The target is a DUF6950 domain-containing protein from Sphingomonadaceae. Its site is a helix with exposed hydrophobic and charged side chains, bordered by loops and a bit of strand.

Target sequence: MRVAEYLAAPRPAWDWVHLDCCRWVARWVELCGRQNPITALGLDYATERQAIALIVRRGGLVQLWTDGMALVGAPETAGLTPGCVGIIQRPTICGLNEAAAIYTGERWAALGLRGQEFMPAPVLKAWRP

The starting design, a 63-residue minibinder: DFDKLVKKMSKGTGMNAMYPALIFYHKNGPEGEESKEVRKFLEAEHKNTDDEDAKELIEELLA

Computed backbone of the complex, before any changes:
């Protein structure tokens, strides 16, 4: 599946059981042919509090994704192309200033409460899925 | 970096300070003067915060 098709696809509403920013990006990695990194890490959560607790226990969002992407064999990259996965710096209302996102070739796409948001943002780390 | 964390703990409340404090505590463990200072901050946040989700997060992660 091309990244443009994934970004254009309808999605269900945000739901900590089924769909959140990390699960949305992990699904893209899976559709690229790899094991889902959330599944590979054995993560299971149903609430925002549970998700934040897991992130803290894993050393932060960047470290969590570093571990997960290593388990699924996704190489780190400094060269961004459409479909790359990254952790970006973005202001959030929950106080987490980081999010998982998919690179469009121009901007980062991240799942927000009202749907996909497209923004320029500093990237902390990126992978080719 | 503990120096940057001390600045956040002195200026902020809520997840802006709690998130990096919780990460530091779990990464470095409960021992040592730095981790003890971080734990004191988190205990004070627990006592003073009106945010029930934040209070429960602290309880879970400091248990």
């Amino acid at each position: 599946m091309r990244v443009a098709e994934y970004l254009a696809a309808p999605r269900p509403a945000w739901d900590w059981v089924h769909l959140d920013c990390c699960r949305w990006v992990a699904r893209w990695v899976e559709l690229c042919g790899r094991q889902n990194p959330i599944t590979a890490l054995g993560l299971d959560y149903a609430t925002e509090r549970q998700a934040i607790a897991l992130i803290v226990r894993r050393g932060g969002l960047v470290q969590l994704w570093t571990d997960g992407m290593a388990l699924v064999g996704a190489p780190e990259t400094a060269g961004l192309t459409p479909g790359c996965v990254g952790i970006i710096q973005r202001p959030t209302i929950c106080g987490l200033n980081e999010a998982a996102a998919i690179y469009t070739g121009e901007r980062w796409a991240a799942l927000g409460l009202r749907g996909q948001e497209f923004m320029p943002a500093p990237v902390l780390k990126a992978w080719r899925p | 970096d503990f120096d940057k964390l001390v600045k956040k703990m002195s200026k902020g409340t809520g997840m802006n300070a709690m998130y990096p404090a919780l990460i530091f505590y779990h990464k470095n463990g409960p021992e040592g003067e730095e981790s003890k200072e971080v734990r004191k901050f988190l205990e004070a946040e627990h006592k003073n915060t009106d945010d029930e989700d934040a209070k429960e997060l602290i309880e879970e992660l400091l248990a």

Nothing here comes from a binding measurement; every structure and outcome is a prediction.

At the start, the binder's second helix lays Met15, Tyr19, Leu22, Ile23 and His26 across the surface around target Ile52 and Val56. Its fourth helix adds Leu57 and Leu61, while its Glu56 and Glu60 form salt bridges with target arginines. Each variant is built on and compared with the working design, the best so far.

Q: Which direction does the predicted affinity move with His26Ile in the binder?

A: Sharply downward. Binder His26 rests against target Val56, and with isoleucine the binder can no longer be placed reliably. A branched side chain may be a poor substitute for the flat, polar ring. His26 stays.

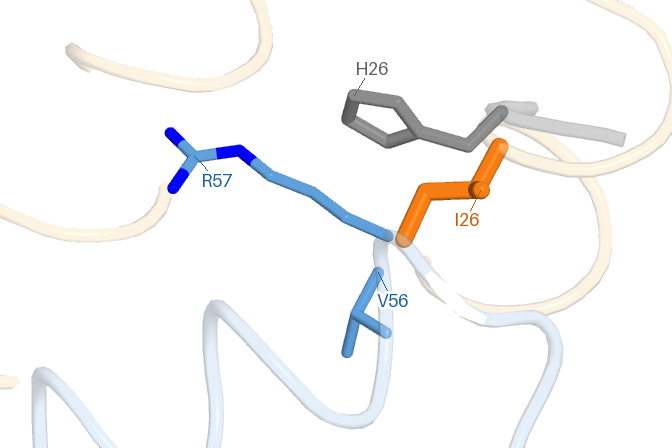
His26Ile is overlaid on the earlier pose, with the old side chain gray, the new one orange, and target Val56 and Arg57 blue. Dashes in these pictures mark polar contacts in a single prediction; the text goes by what most predictions agree on, which may be fewer bonds.

Q: Can I order Met15Leu without worrying about losing predicted binding?

A: No, binding is expected to drop. Binder Met15 lies against target Ile52 and Gly95, whereas the leucine variant has no dependable pose. Methionine's longer, more flexible chain may fit better between helix and loop, and it remains in place.

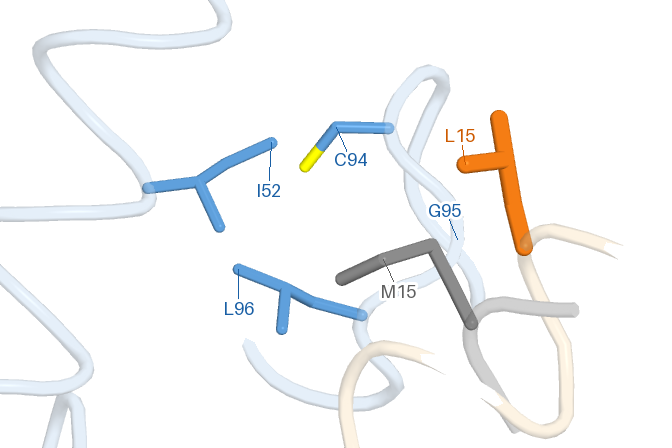
Met15Leu is shown with target Ile52, Cys94, Gly95 and Leu96.

Q: Does the Leu57Phe variant outperform the working design at predicted binding?

A: No, it underperforms and is dropped. Binder Leu57 nestles among target Arg49, Ile52 and Ala53. With phenylalanine the binding mode becomes uncertain, suggesting that this spot has little room for a ring.

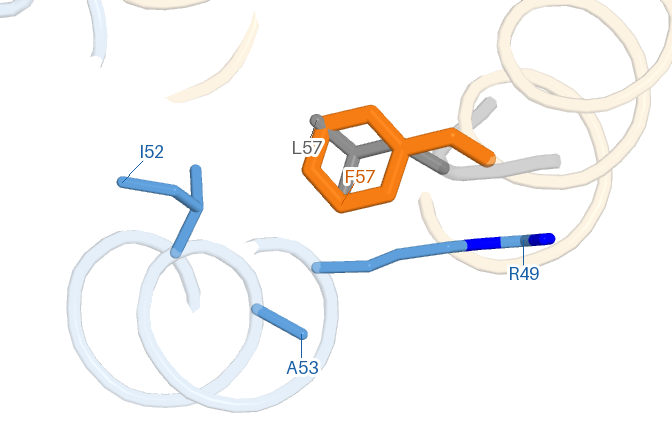
Leu57Phe appears beside target Arg49, Ile52 and Ala53.

Q: Which way does the computed affinity move with Glu52Gln?

A: Nowhere much, so the change is not kept. Neither side chain at this fourth-helix position makes lasting contact with the target. A hydrogen bond appears between binder Asn16 and target Asn97, without evident benefit.

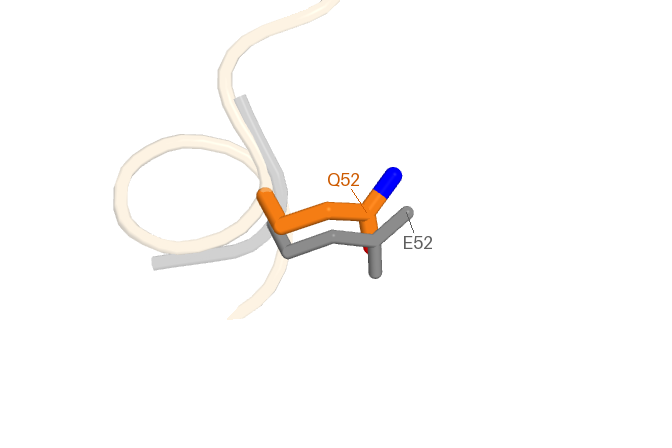
Glu52Gln is shown with no target residue close enough to draw.

Q: Can I order Leu22Val, Leu57Val and Glu60Ser together and expect to keep binding?

A: No, predicted binding drops steeply. Binder Leu22 covers target Val56, binder Leu57 meets target Ile52 and Ala53, and binder Glu60 pairs with target Arg49 and Arg57. The shorter replacements yield no convincing complex and are discarded. Lost packing and lost charge are both plausible causes, but they cannot be separated here.

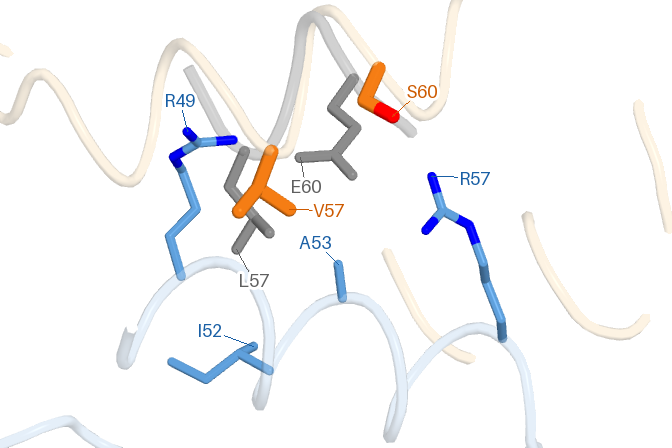
Leu57Val and Glu60Ser are overlaid on the earlier pose beside target Arg49, Ile52, Ala53 and Arg57.

Q: Does the variant with Asp53Glu, Glu56Trp and Leu61Gln beat the working design at modelled binding?

A: No, it falls far behind and is set aside. Binder Asp53 only grazes target Arg49, but binder Glu56 forms a salt bridge with it, and binder Leu61 covers target Ala53, Val56 and Arg57. The variant's placement is unresolved. Giving up a charge pair and a hydrophobic contact together may be the problem.

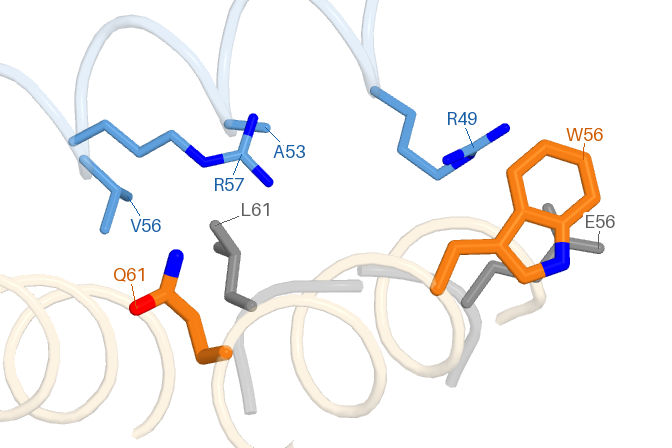
Leu61Gln and Glu56Trp are overlaid on the earlier pose beside target Arg49, Ala53, Val56 and Arg57.

Q: Which direction does the predicted affinity move with Leu61Phe in the binder?

A: Strongly upward. Phenylalanine meets target Ala53, Val56 and Arg57 just as leucine does, but its broad ring probably covers them more fully, including the arginine's hydrocarbon stem. Elsewhere, binder His26 now leans on target Arg57, and binder Asn16 hydrogen-bonds to target Asn97. This becomes the working design.

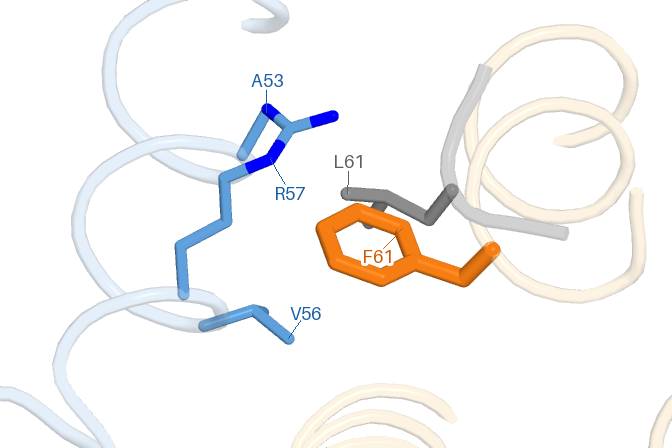
Binder Leu61Phe is shown with target Ala53, Val56 and Arg57.

Q: Can I order Asn16Gln without fear of losing predicted binding?

A: Yes, binding is expected to hold steady. Binder Asn16 hydrogen-bonds to target Asn97, while the longer glutamine only brushes target Gly95. That bond therefore seems to contribute little. The working design keeps asparagine.

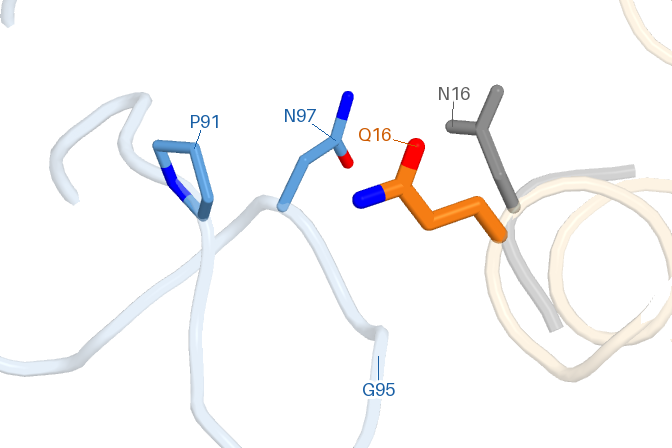
Asn16Gln appears with target Pro91, Gly95 and Asn97.

Q: Does the Asp51Ser variant outperform the working design at computed binding?

A: Yes, it outperforms, and Ser51 is carried forward. This position lies in a binder loop, where neither aspartate nor serine consistently touches the target. The contacts do not explain the gain.

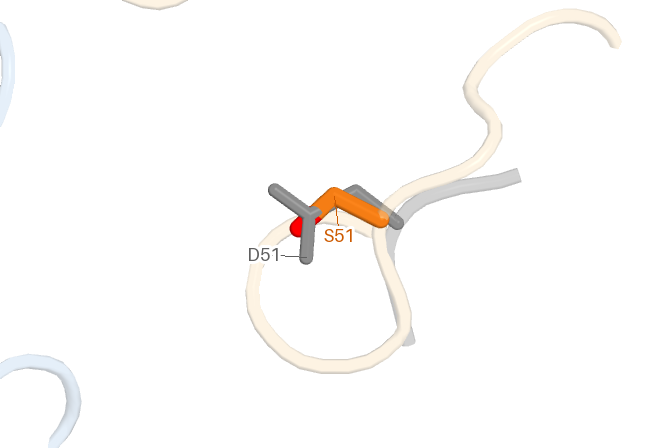
Asp51Ser is shown with no target residue near enough to draw.

Q: Where does the predicted affinity go with Met15Thr, Leu57Tyr and Glu60Gln?

A: Far downward, so none is kept. In the working design, binder Met15 touches target Gly95 and Leu96, binder Leu57 touches target Ile52 and Ala53, and binder Glu60 bridges target Arg49 and Arg57. No trustworthy pose survives the changes. A shorter chain at 15 and a ring at 57 echo earlier losses, and glutamine cannot form salt bridges, so any of them could contribute.

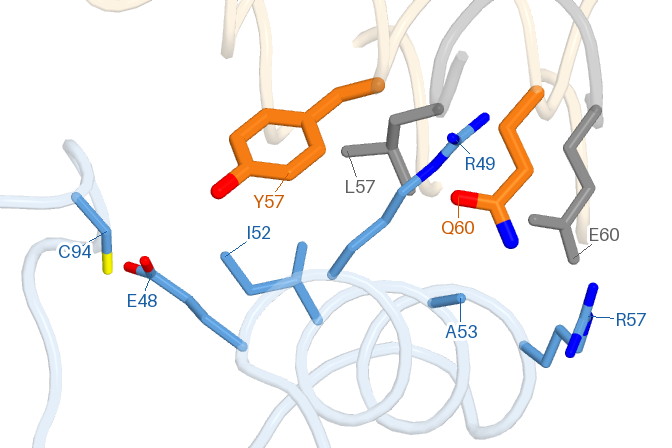
Leu57Tyr and Glu60Gln appear with target Glu48, Arg49, Ile52, Ala53, Arg57 and Cys94.

Q: Can I order Asn16Gln, Glu34Lys and Asn48Lys together and expect to keep binding?

A: Yes, predicted binding stays about level. Binder Gln16 rests against target Asn97 in place of the hydrogen bond. Positions 34 and 48, in the binder's third helix, have no stable target contact before or after, which may be why lysines are tolerated. The working design is unchanged.

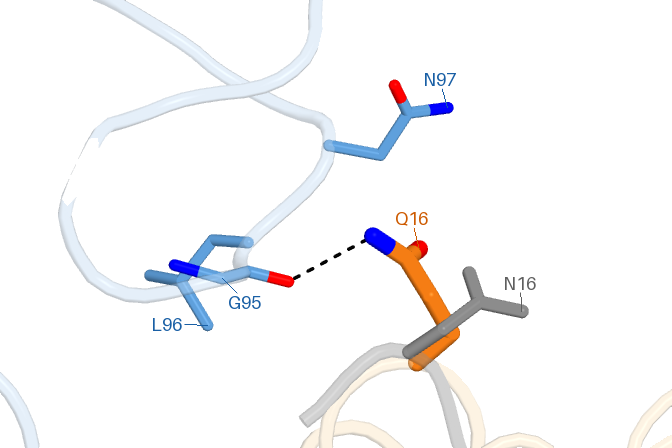
Asn16Gln is shown beside target Gly95, Leu96 and Asn97.

Q: Does Asn16Gln alone, now with Ser51 present, outperform the working design at modelled binding?

A: No, they perform alike. This time the glutamine keeps the hydrogen bond to target Asn97 and adds a backbone-to-backbone one with target Gly95. Its contacts shift between variants while the outcome does not, suggesting a peripheral role. Binder Asn16 stays.

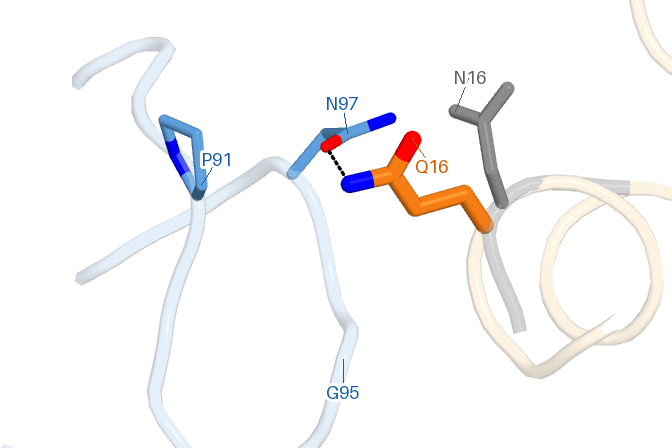
Asn16Gln is drawn with target Pro91, Gly95 and Asn97.

Q: Which direction does the computed affinity move with Phe61Asp?

A: Steeply downward. The ring covering target Ala53, Val56 and Arg57 is gone, and the binder has no well-defined position. An acid might seem a natural partner for the arginine, but this patch apparently needs nonpolar coverage. Binder Phe61 stays.

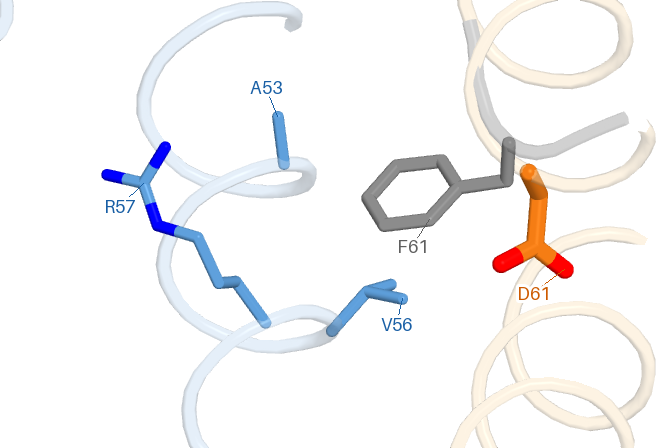
Phe61Asp appears with target Ala53, Val56 and Arg57.

Q: Can I order Glu37Lys without worrying about predicted binding?

A: Yes, it is expected to hold steady, though the change is not adopted. Neither side chain at this third-helix position engages the target steadily. Elsewhere in this model, binder Asp53 comes close to target Glu48, putting two negative charges side by side at no evident cost.

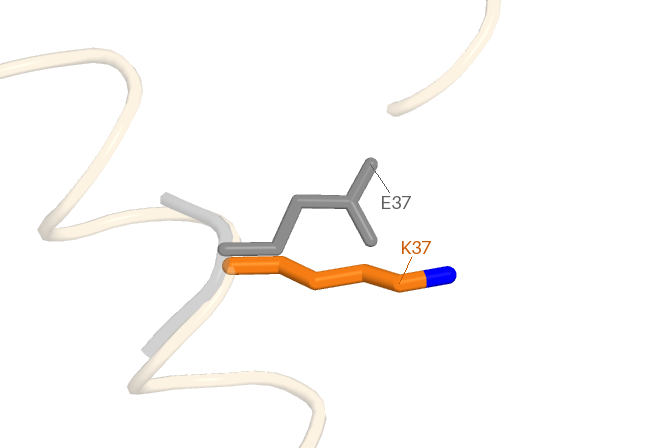
Glu37Lys is shown with no target residue close enough to include.

Q: Does the Tyr19Leu variant outperform the working design at predicted binding?

A: No, they perform about equally. Binder Tyr19 lies against target Ile55, Val56, Leu96 and Glu98, and hydrogen-bonds to that glutamate and the backbone of target Leu61. Leucine retains only the contact with target Leu96. Perhaps the tyrosine's bonds barely repay the cost of shedding water, but the contacts alone do not explain the tie. Tyr19 stays.

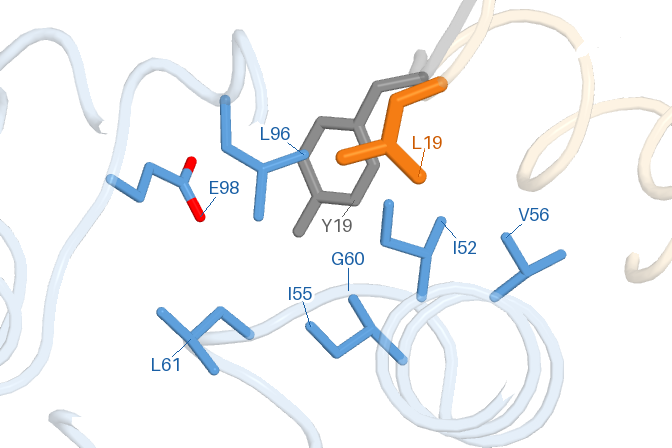
Tyr19Leu appears with target Ile52, Ile55, Val56, Gly60, Leu61, Leu96 and Glu98.

Q: Which way does the predicted affinity move with Met18Ile, Glu34Lys and Asp53Asn?

A: Upward, and all three are kept. Binder positions 18 and 34 make no lasting target contact before or after. Binder Asp53 only skims target Arg49, whereas Asn53 hydrogen-bonds to target Glu48, and binder Met15 regains contact with target Ile52. A neutral amide plausibly suits a neighboring acid better than aspartate does, but no variant isolates that change.

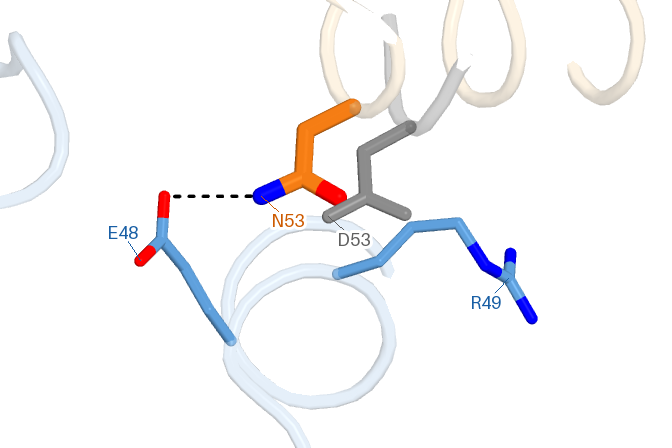
Asp53Asn is shown with target Glu48 and Arg49.

The best design overall carries Met18Ile, Glu34Lys, Asp51Ser, Asp53Asn and Leu61Phe. It is predicted to bind far better than the start, with a confidently modelled interface.

Final sequence: DFDKLVKKMSKGTGMNAIYPALIFYHKNGPEGEKSKEVRKFLEAEHKNTDSENAKELIEEFLA

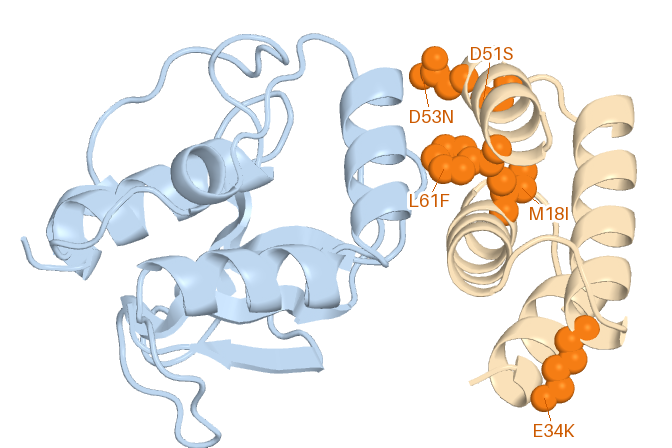
The final complex shows the target in pale blue and the binder in pale orange, with side chains that differ from the start as orange spheres.

So what does this target want? The predictions favor nonpolar coverage of target Ile52, Ala53 and Val56, with shape mattering at each spot. On the binder, that means phenylalanine at 61, leucine rather than a ring at 57, methionine at 15 and histidine rather than isoleucine at 26. Binder Leu22 and Ile23 complete the patch, though neither is tested alone, and position 19 accepts tyrosine or leucine.

Around that patch, the favored design sets binder Glu56 and Glu60 against the target's arginines and binder Asn53 beside target Glu48, although the evidence for these comes from combined changes. Serine is favored at binder position 51 for unexplained reasons, while positions 16, 34, 37, 48 and 52 tolerate the changes tried. The predictions argue against putting aspartate at binder position 61, and against disturbing the hydrophobic contacts and salt bridges together.